A methionine near the target's C-terminus sits at the heart of this site, among the nonpolar side chains of a helix. The target is a core-binding (CB) domain-containing protein from Sulfurimonas, possibly just one domain of it, and the binder is a 92-residue minibinder. All structures and outcomes here come from computation rather than measurement.

Target sequence: MKINDKQNELRIWIDKIGLKQKHFAELYAMDLYHDPSEDDIRIFYEKFKGHMKRNTTKIAVIERYLNFLFTLDEFKDAGYVKPKFYFNNKLSKSFIQKMSDITQDN

Starting binder: SPSEYTVEYEGKTVTARRQGHMVVNNVIIDIYRSIDDDNILVIVFDVSKVSDEDIEKLKKLMLEHAIENKASFIVDDKNRKLILVFDEKKQQ

This is the structural model for those sequences.
Amino acid sequence: MKINDKQNELRIWIDKIGLKQKHFAELYAMDLYHDPSEDDIRIFYEKFKGHMKRNTTKIAVIERYLNFLFTLDEFKDAGYVKPKFYFNNKLSKSFIQKMSDITQDN
Amino acid sequence: SPSEYTVEYEGKTVTARRQGHMVVNNVIIDIYRSIDDDNILVIVFDVSKVSDEDIEKLKKLMLEHAIENKASFIVDDKNRKLILVFDEKKQQ
């Protein structure tokens, strides 16, 4: 998989859930840091722009952004289901169903 | 749910950054990846809202799941957390 494809996937998702890229980066920074300053957030946004621009960005960096995006209320409110990460091989559908069966009346 | 989580694993402190989040009924699940070792994934199950009876059933399910996947299972009764640690080096 090419890094450009992954960067484009993230751009498409940010747009689909109704966010601007700057606002997404600000949400990420606010979740990442304890009580970040306005300058901390601005500095992070410059880093985010670099990650989205450079073809040397590691795929794992973009995957971390996508994983965060899938946790947002904006993602859930738009009615989307996380494609792969929520149902990765570490938490199988069978395991999740059994958890649901155990806790369904709580 | 915090953006970072710290757990003792194999005698050392693992600090991990949140990558994922899901909810199953009243269980809050956060997925963390170690900042210092991409091989380590920490999944934290917050059972604060779960009855003690259901927690015991979940412990059995999670232990079985950990054994099947060669993962570590950690019980934090004080903070009402159940924790799975996956280490890709042990999956090979």

Each mutant carries swaps in the binder and is built from, and compared with, the best design so far. Swaps carry forward only when the mutant improves on that design.

## Mutant 1

Does predicted binding rise after swapping H to I at position 21 and H to Y at position 65?

Prediction: Yes, it rises, and both swaps are kept. The pose shifts, and I21 rests against target I12 and W13, where histidine had no steady contact. Y65 retains the contact with target F95 and the hydrogen bond to the K90 backbone, while also reaching L91 and bonding to the S92 backbone. Either swap may help by covering nonpolar surface.

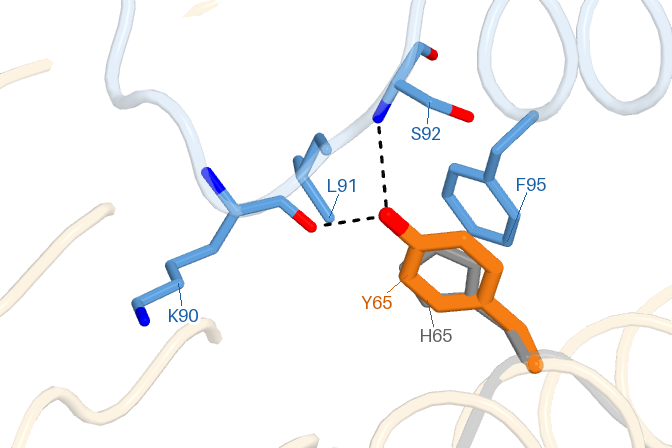
H to Y at position 65, with the old side chain (gray) overlaid on the new pose, the new one orange, and target K90, L91, S92 and F95 blue. In every panel, a dashed line is a polar contact in that particular model; the text goes by what most predictions agree on, which may be fewer bonds.

## Mutant 2

Does swapping V to E at position 23, L to S at position 41 and Y to Q at position 65 sacrifice predicted binding strength?

Prediction: Yes, strength is sacrificed. In a shifted pose, E23 loses valine's hold on target D5, N8 and E9, and S41 leaves target K90. Q65 still meets target F95 but lacks tyrosine's hydrogen bonds. Any of these losses could matter.

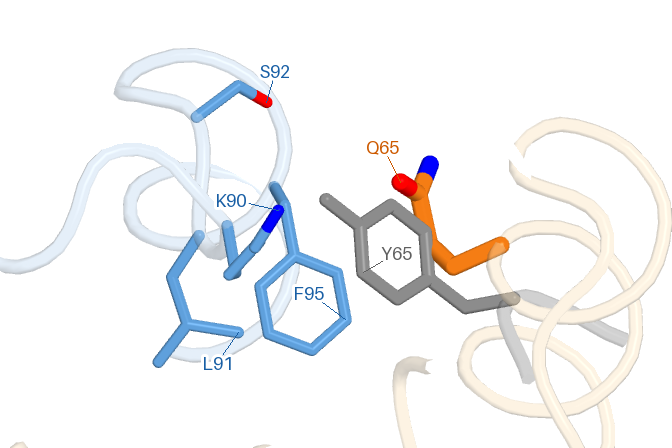
Y to Q at position 65, beside target K90, L91, S92 and F95.

## Mutant 3

What would you expect R to L at position 18 and I to F at position 43 to do to binding?

Prediction: Probably strengthen it, so both swaps stay. R18 hydrogen-bonded to target Y80 but held a positive charge near target K16. Leucine removes that likely repulsion and lies against target W13 and Y80. The larger F43 covers target K90 as well as L91.

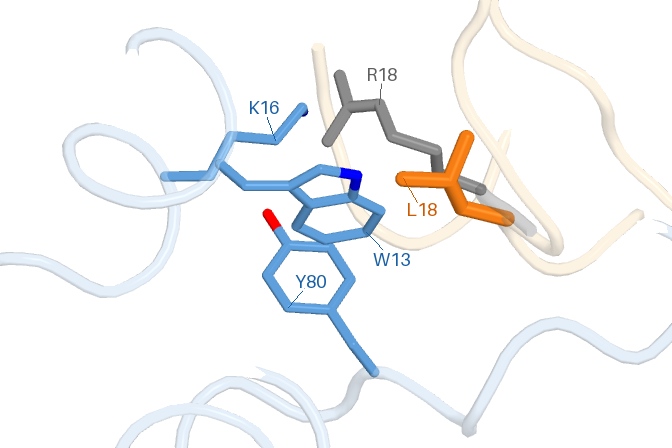
R to L at position 18, beside target W13, K16 and Y80.

## Mutant 4

Does modelled binding rise after V to M at position 24 and N to T at position 25?

Prediction: No, it falls. M24 loses touch with target S100. T25 keeps a backbone hydrogen bond to target D5 but drops asparagine's bonds to target K2, S100 and T103, perhaps because threonine is too short to bridge them.

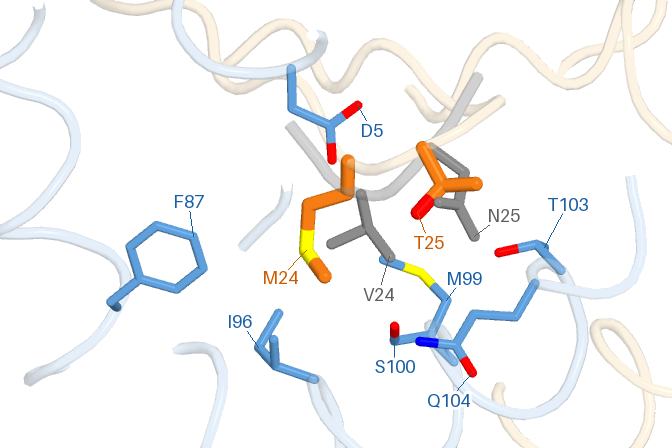
V to M at position 24 and N to T at position 25, near target D5, I96, M99, S100 and T103.

## Mutant 5

Do V to Y at position 24, R to V at position 33 and L to M at position 58 cost predicted strength?

Prediction: Yes, a great deal. Y24 trades valine's contacts with target I96 and M99 for the polar D5 and Q104, suggesting that the ring cannot settle where valine did. M58 loses target T103, while position 33 stays off the interface.

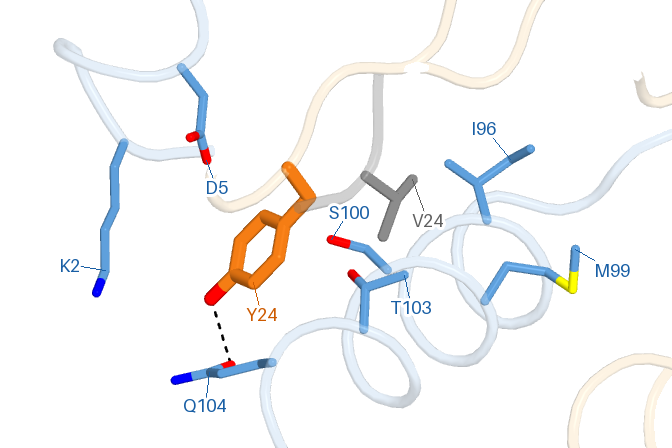
V to Y at position 24, among target D5, I96, M99, S100 and Q104.

## Mutant 6

What effect on binding would you expect from P to G at position 2 and S to A at position 3?

Prediction: Probably stronger binding, and both swaps carry forward. Position 2 now grazes target Y80 instead of K16, and A3 leans on Y80 as serine did. Binder S1 loses its hydrogen bond to target K16. These contacts do not explain the gain.

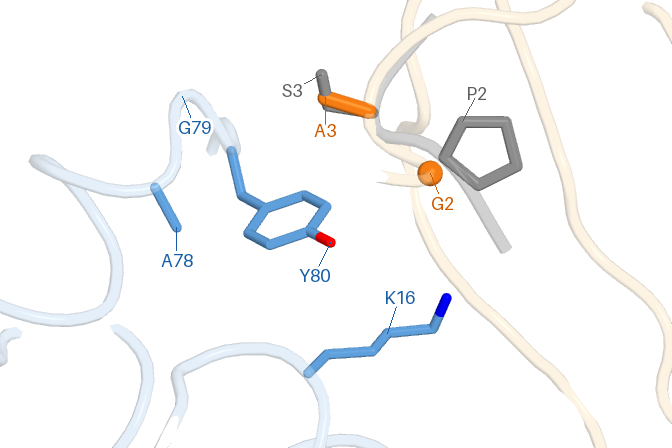
P to G at position 2 and S to A at position 3, near target K16 and Y80.

## Mutant 7

Is there a rise in predicted binding after Q to E at position 19, R to Y at position 33 and L to V at position 58?

Prediction: No, it falls sharply. Previously, L58 lay against target M99, I102 and T103, Q19 skimmed target V81 and P83, and R33 had no steady partner. The mutant cannot be placed reliably on the target, so the cause remains open.

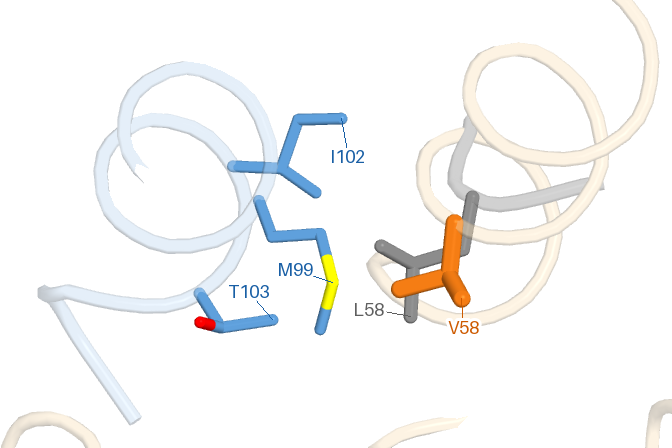
L to V at position 58, overlaid on the earlier pose beside target M99, I102 and T103.

## Mutant 8

Do I to A at position 28 and R to K at position 33 sacrifice computed binding strength?

Prediction: No, strength is roughly preserved. A28 keeps only a trace of isoleucine's contact with target I12, and K33 remains off the interface. Elsewhere, binder D30 gains a salt bridge to target K16, while binder D54 loses its hydrogen bond to target N106.

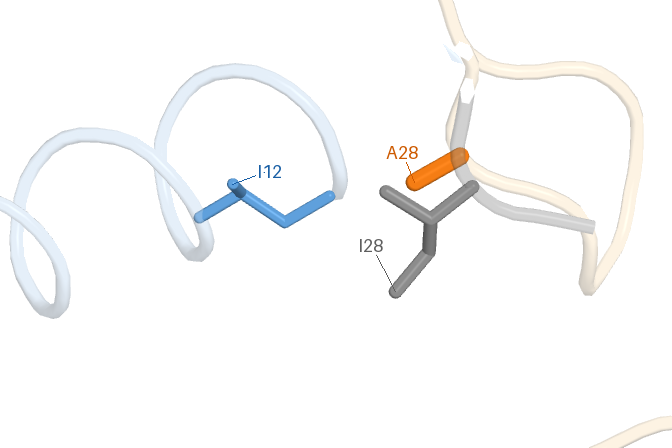
I to A at position 28, beside target I12.

## Mutant 9

What, if anything, would you expect I to D at position 31, D to N at position 54 and E to D at position 88 to do to binding?

Prediction: Probably nothing. D31 meets target F87, whereas isoleucine only brushed target N88. N54 still engages target I102 and N106, and binder D88 keeps the salt bridge to target K90, so the chemistry changes little.

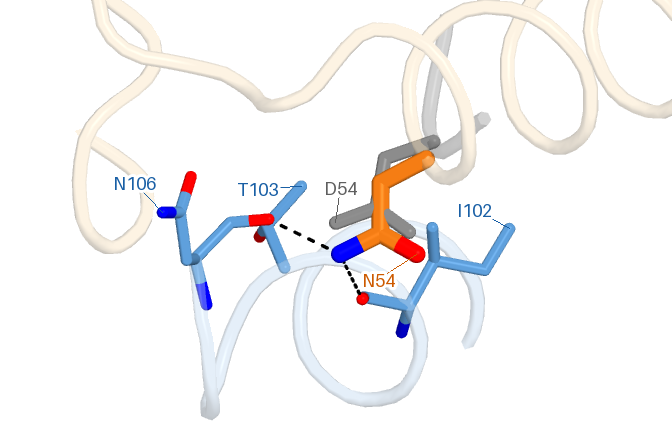
D to N at position 54, beside target I102, T103 and N106.

## Mutant 10

Does predicted binding rise after I to V at both positions 28 and 29?

Prediction: No, it stays flat. V28 still reaches target I12, while V29 withdraws from target L91 and nearly from M99. Some lost packing seems tolerable along this strand.

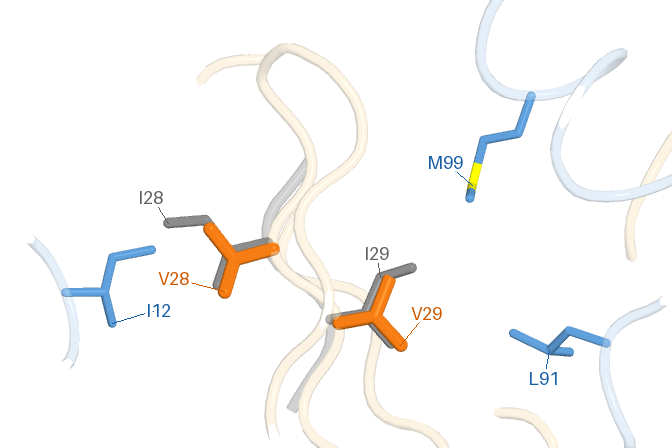
I to V at positions 28 and 29, beside target I12, L91 and M99.

## Mutant 11

Is predicted strength sacrificed by I to T at position 21 and D to T at position 54?

Prediction: Yes, it is. The smaller, more polar T21 keeps target W13 but loses E9 and I12. T54 retains aspartate's partners and adds target T103, which makes position 21 the likelier cause.

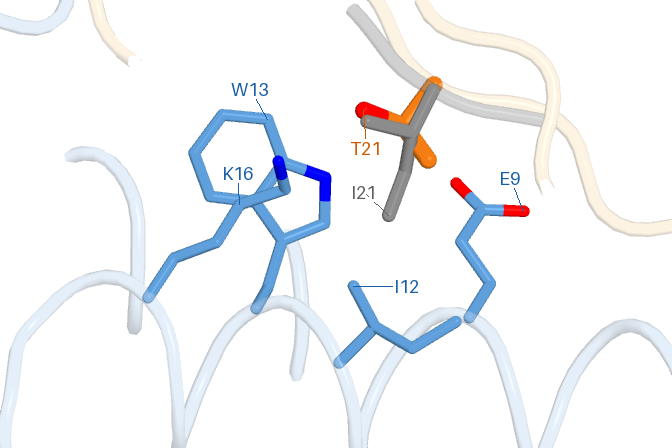
I to T at position 21, beside target E9, I12, W13 and K16.

## Mutant 12

How would you expect I to Y at position 21 and E to Y at position 88 to affect binding?

Prediction: They probably weaken it greatly. Y21 hydrogen-bonds to target E9 and touches W13 and P83, but gives up I12. Binder Y88 lies against target K90 without glutamate's salt bridge. Lost nonpolar fit and lost charge pairing may both contribute.

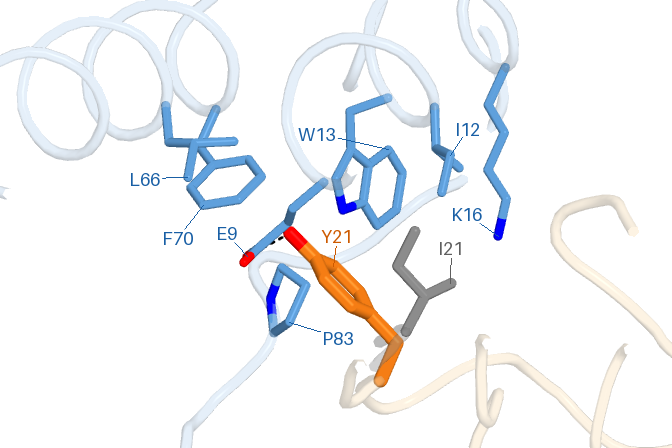
I to Y at position 21, among target E9, I12, W13 and P83.

## Mutant 13

Does computed binding rise after L to Y at position 41, F to L at position 86 and E to Y at position 88?

Prediction: No, it stays about level. Y41 meets target K90 as leucine did, while L86 loses target L91 and scarcely reaches K90. Y88 exchanges the salt bridge for packing and a hydrogen bond to that lysine's backbone, which may compensate.

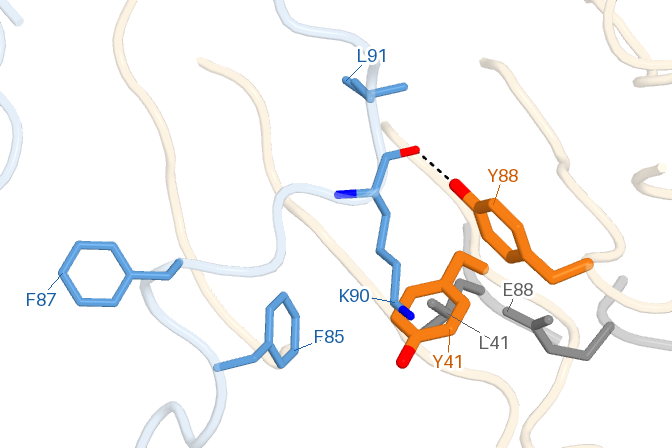
L to Y at position 41 and E to Y at position 88, near target F87, K90 and L91.

## Mutant 14

Do Y to F at position 65 and F to W at position 86 give up predicted strength?

Prediction: No, strength is preserved. F65 loses the hydrogen bonds to the target backbone yet still covers L91 and F95, and W86 keeps target K90 and L91. The ring at position 65 appears to matter more than its hydroxyl.

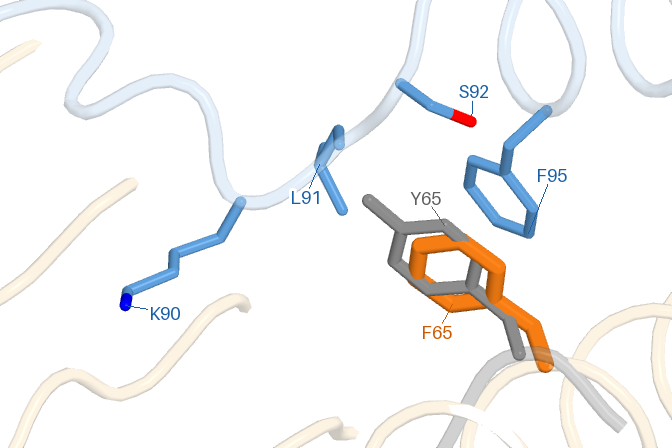
Y to F at position 65, beside target K90, L91, S92 and F95.

## Mutant 15

What would you expect I to M at position 21 and D to F at position 54 to do to binding strength?

Prediction: Probably weaken it severely. M21 keeps isoleucine's partners and adds target K16, so its contacts do not explain the drop. F54 loses the hydrogen bond to target N106, and binder N25 and N26 let go of target T103 and N106, suggesting a disturbed polar edge.

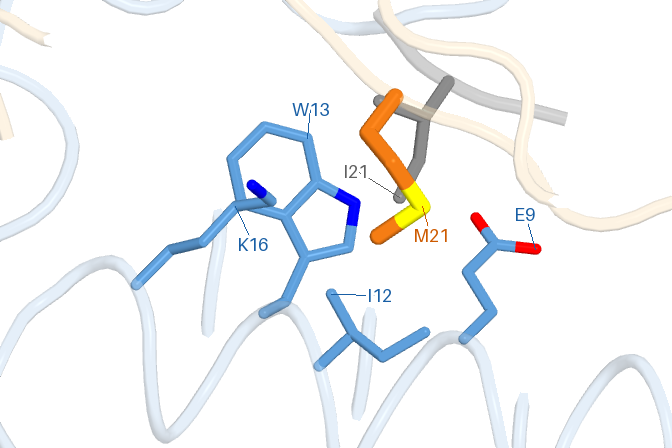
I to M at position 21, beside target E9, I12, W13 and K16.

## Mutant 16

Does predicted binding rise with N to G at position 26 and F to Y at position 43?

Prediction: No, it stays flat. Y43 keeps the ring's packing and adds hydrogen bonds to target N89 and the K90 backbone. Target N106, however, loses its contact with binder position 26 and its bond to binder D54. The changes may cancel.

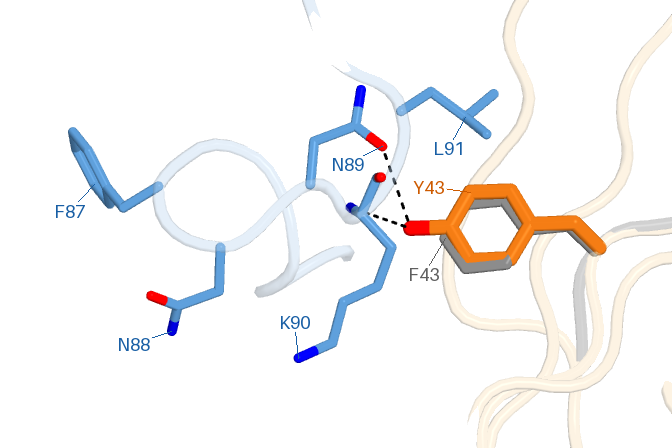
F to Y at position 43, beside target N89, K90 and L91.

## Mutant 17

Do I to A at position 21 and K to R at position 57 sacrifice modelled strength?

Prediction: Yes, the loss is large. A21 reaches target W13 but no longer E9 or I12, while R57 touches target I102 just as lysine did. Alanine plausibly leaves this patch underfilled.

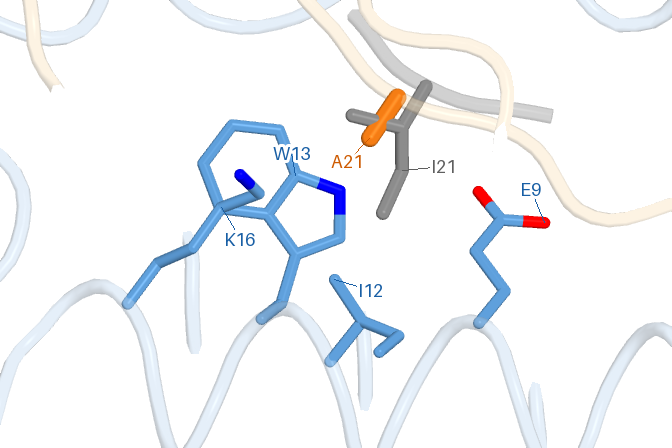
I to A at position 21, beside target E9, I12, W13 and K16.

## Mutant 18

What would you expect D to N at position 54, L to P at position 58 and E to D at position 88 to do to binding?

Prediction: Probably strengthen it, and all three swaps are kept. N54 leaves target I102 but still bonds to N106, and D88 preserves the salt bridge to target K90. P58 holds target M99 and I102 but loses T103, while binder M62 now reaches M99. Proline usually disrupts helices, and here it may reseat one. Mutant 9 shares the other two swaps without gaining, which hints at proline but does not isolate it.

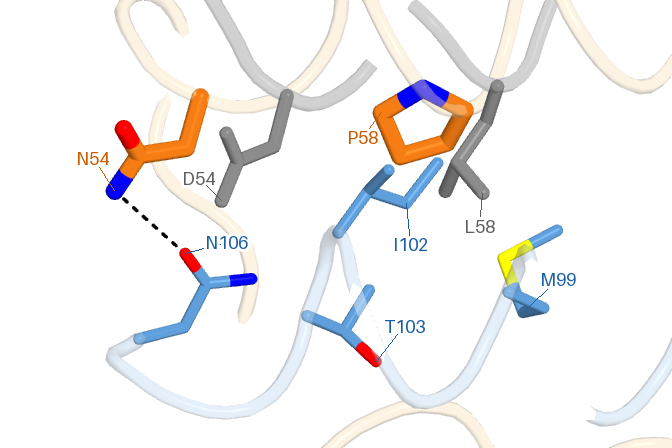
L to P at position 58 and D to N at position 54, beside target M99, I102, T103 and N106.

## Mutant 19

Does predicted binding rise after I to V at position 31 and L to N at position 61?

Prediction: No, it falls. V31 still touches target F87. N61 keeps leucine's neighbours, target F95, K98, M99 and I102, but a polar amide probably suits this greasy surface poorly. Binder M22 and V24 also lose contacts with that helix.

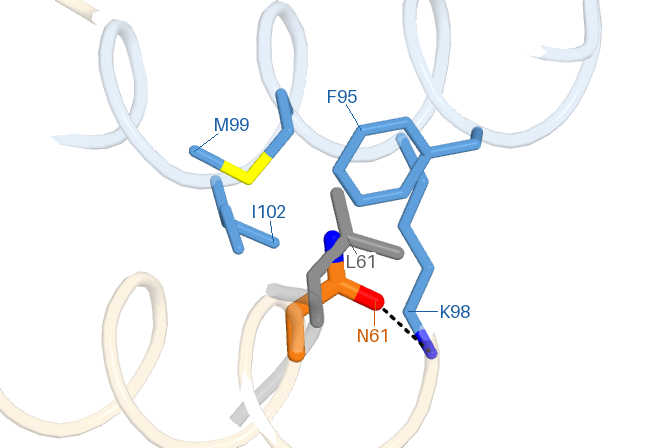
L to N at position 61, beside target F95, K98, M99 and I102.

## The resulting design

Mutant 18 is the best overall, combining its swaps with those of mutants 1, 3 and 6. It is predicted to bind far better than the starting design.

Final binder: SGAEYTVEYEGKTVTARLQGIMVVNNVIIDIYRSIDDDNILVFVFDVSKVSDENIEKPKKLMLEYAIENKASFIVDDKNRKLILVFDDKKQQ

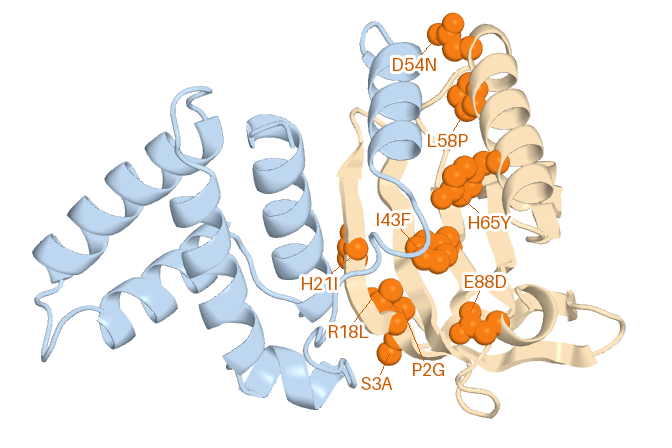
The final complex, with the target pale blue, the binder pale orange and side chains that differ from the start as orange spheres.

## What does this target want from a binder?

Because the swaps come in groups, preferences at single positions are inferences. The predictions favor nonpolar cover for the target helix bearing F95, M99 and I102, supplied by binder V24, F45, P58, L61 and M62. Near target W13 and K16, they favor uncharged, branched side chains: leucine at position 18 and isoleucine at 21. Around target K90 and L91, they favor aromatic rings at binder positions 43 and 65, with hydroxyls apparently optional. At the polar edge, they favor asparagine at position 25 and a small hydrogen-bonding residue at 54.

The predictions argue against replacing binder I21, since every mutant that does so fares worse. They also discourage bulk at position 24, glutamate at 23 and polar amides at 61 or 65. Position 58 follows no simple size rule, as mutants with methionine or valine there fare far worse while the one with proline improves.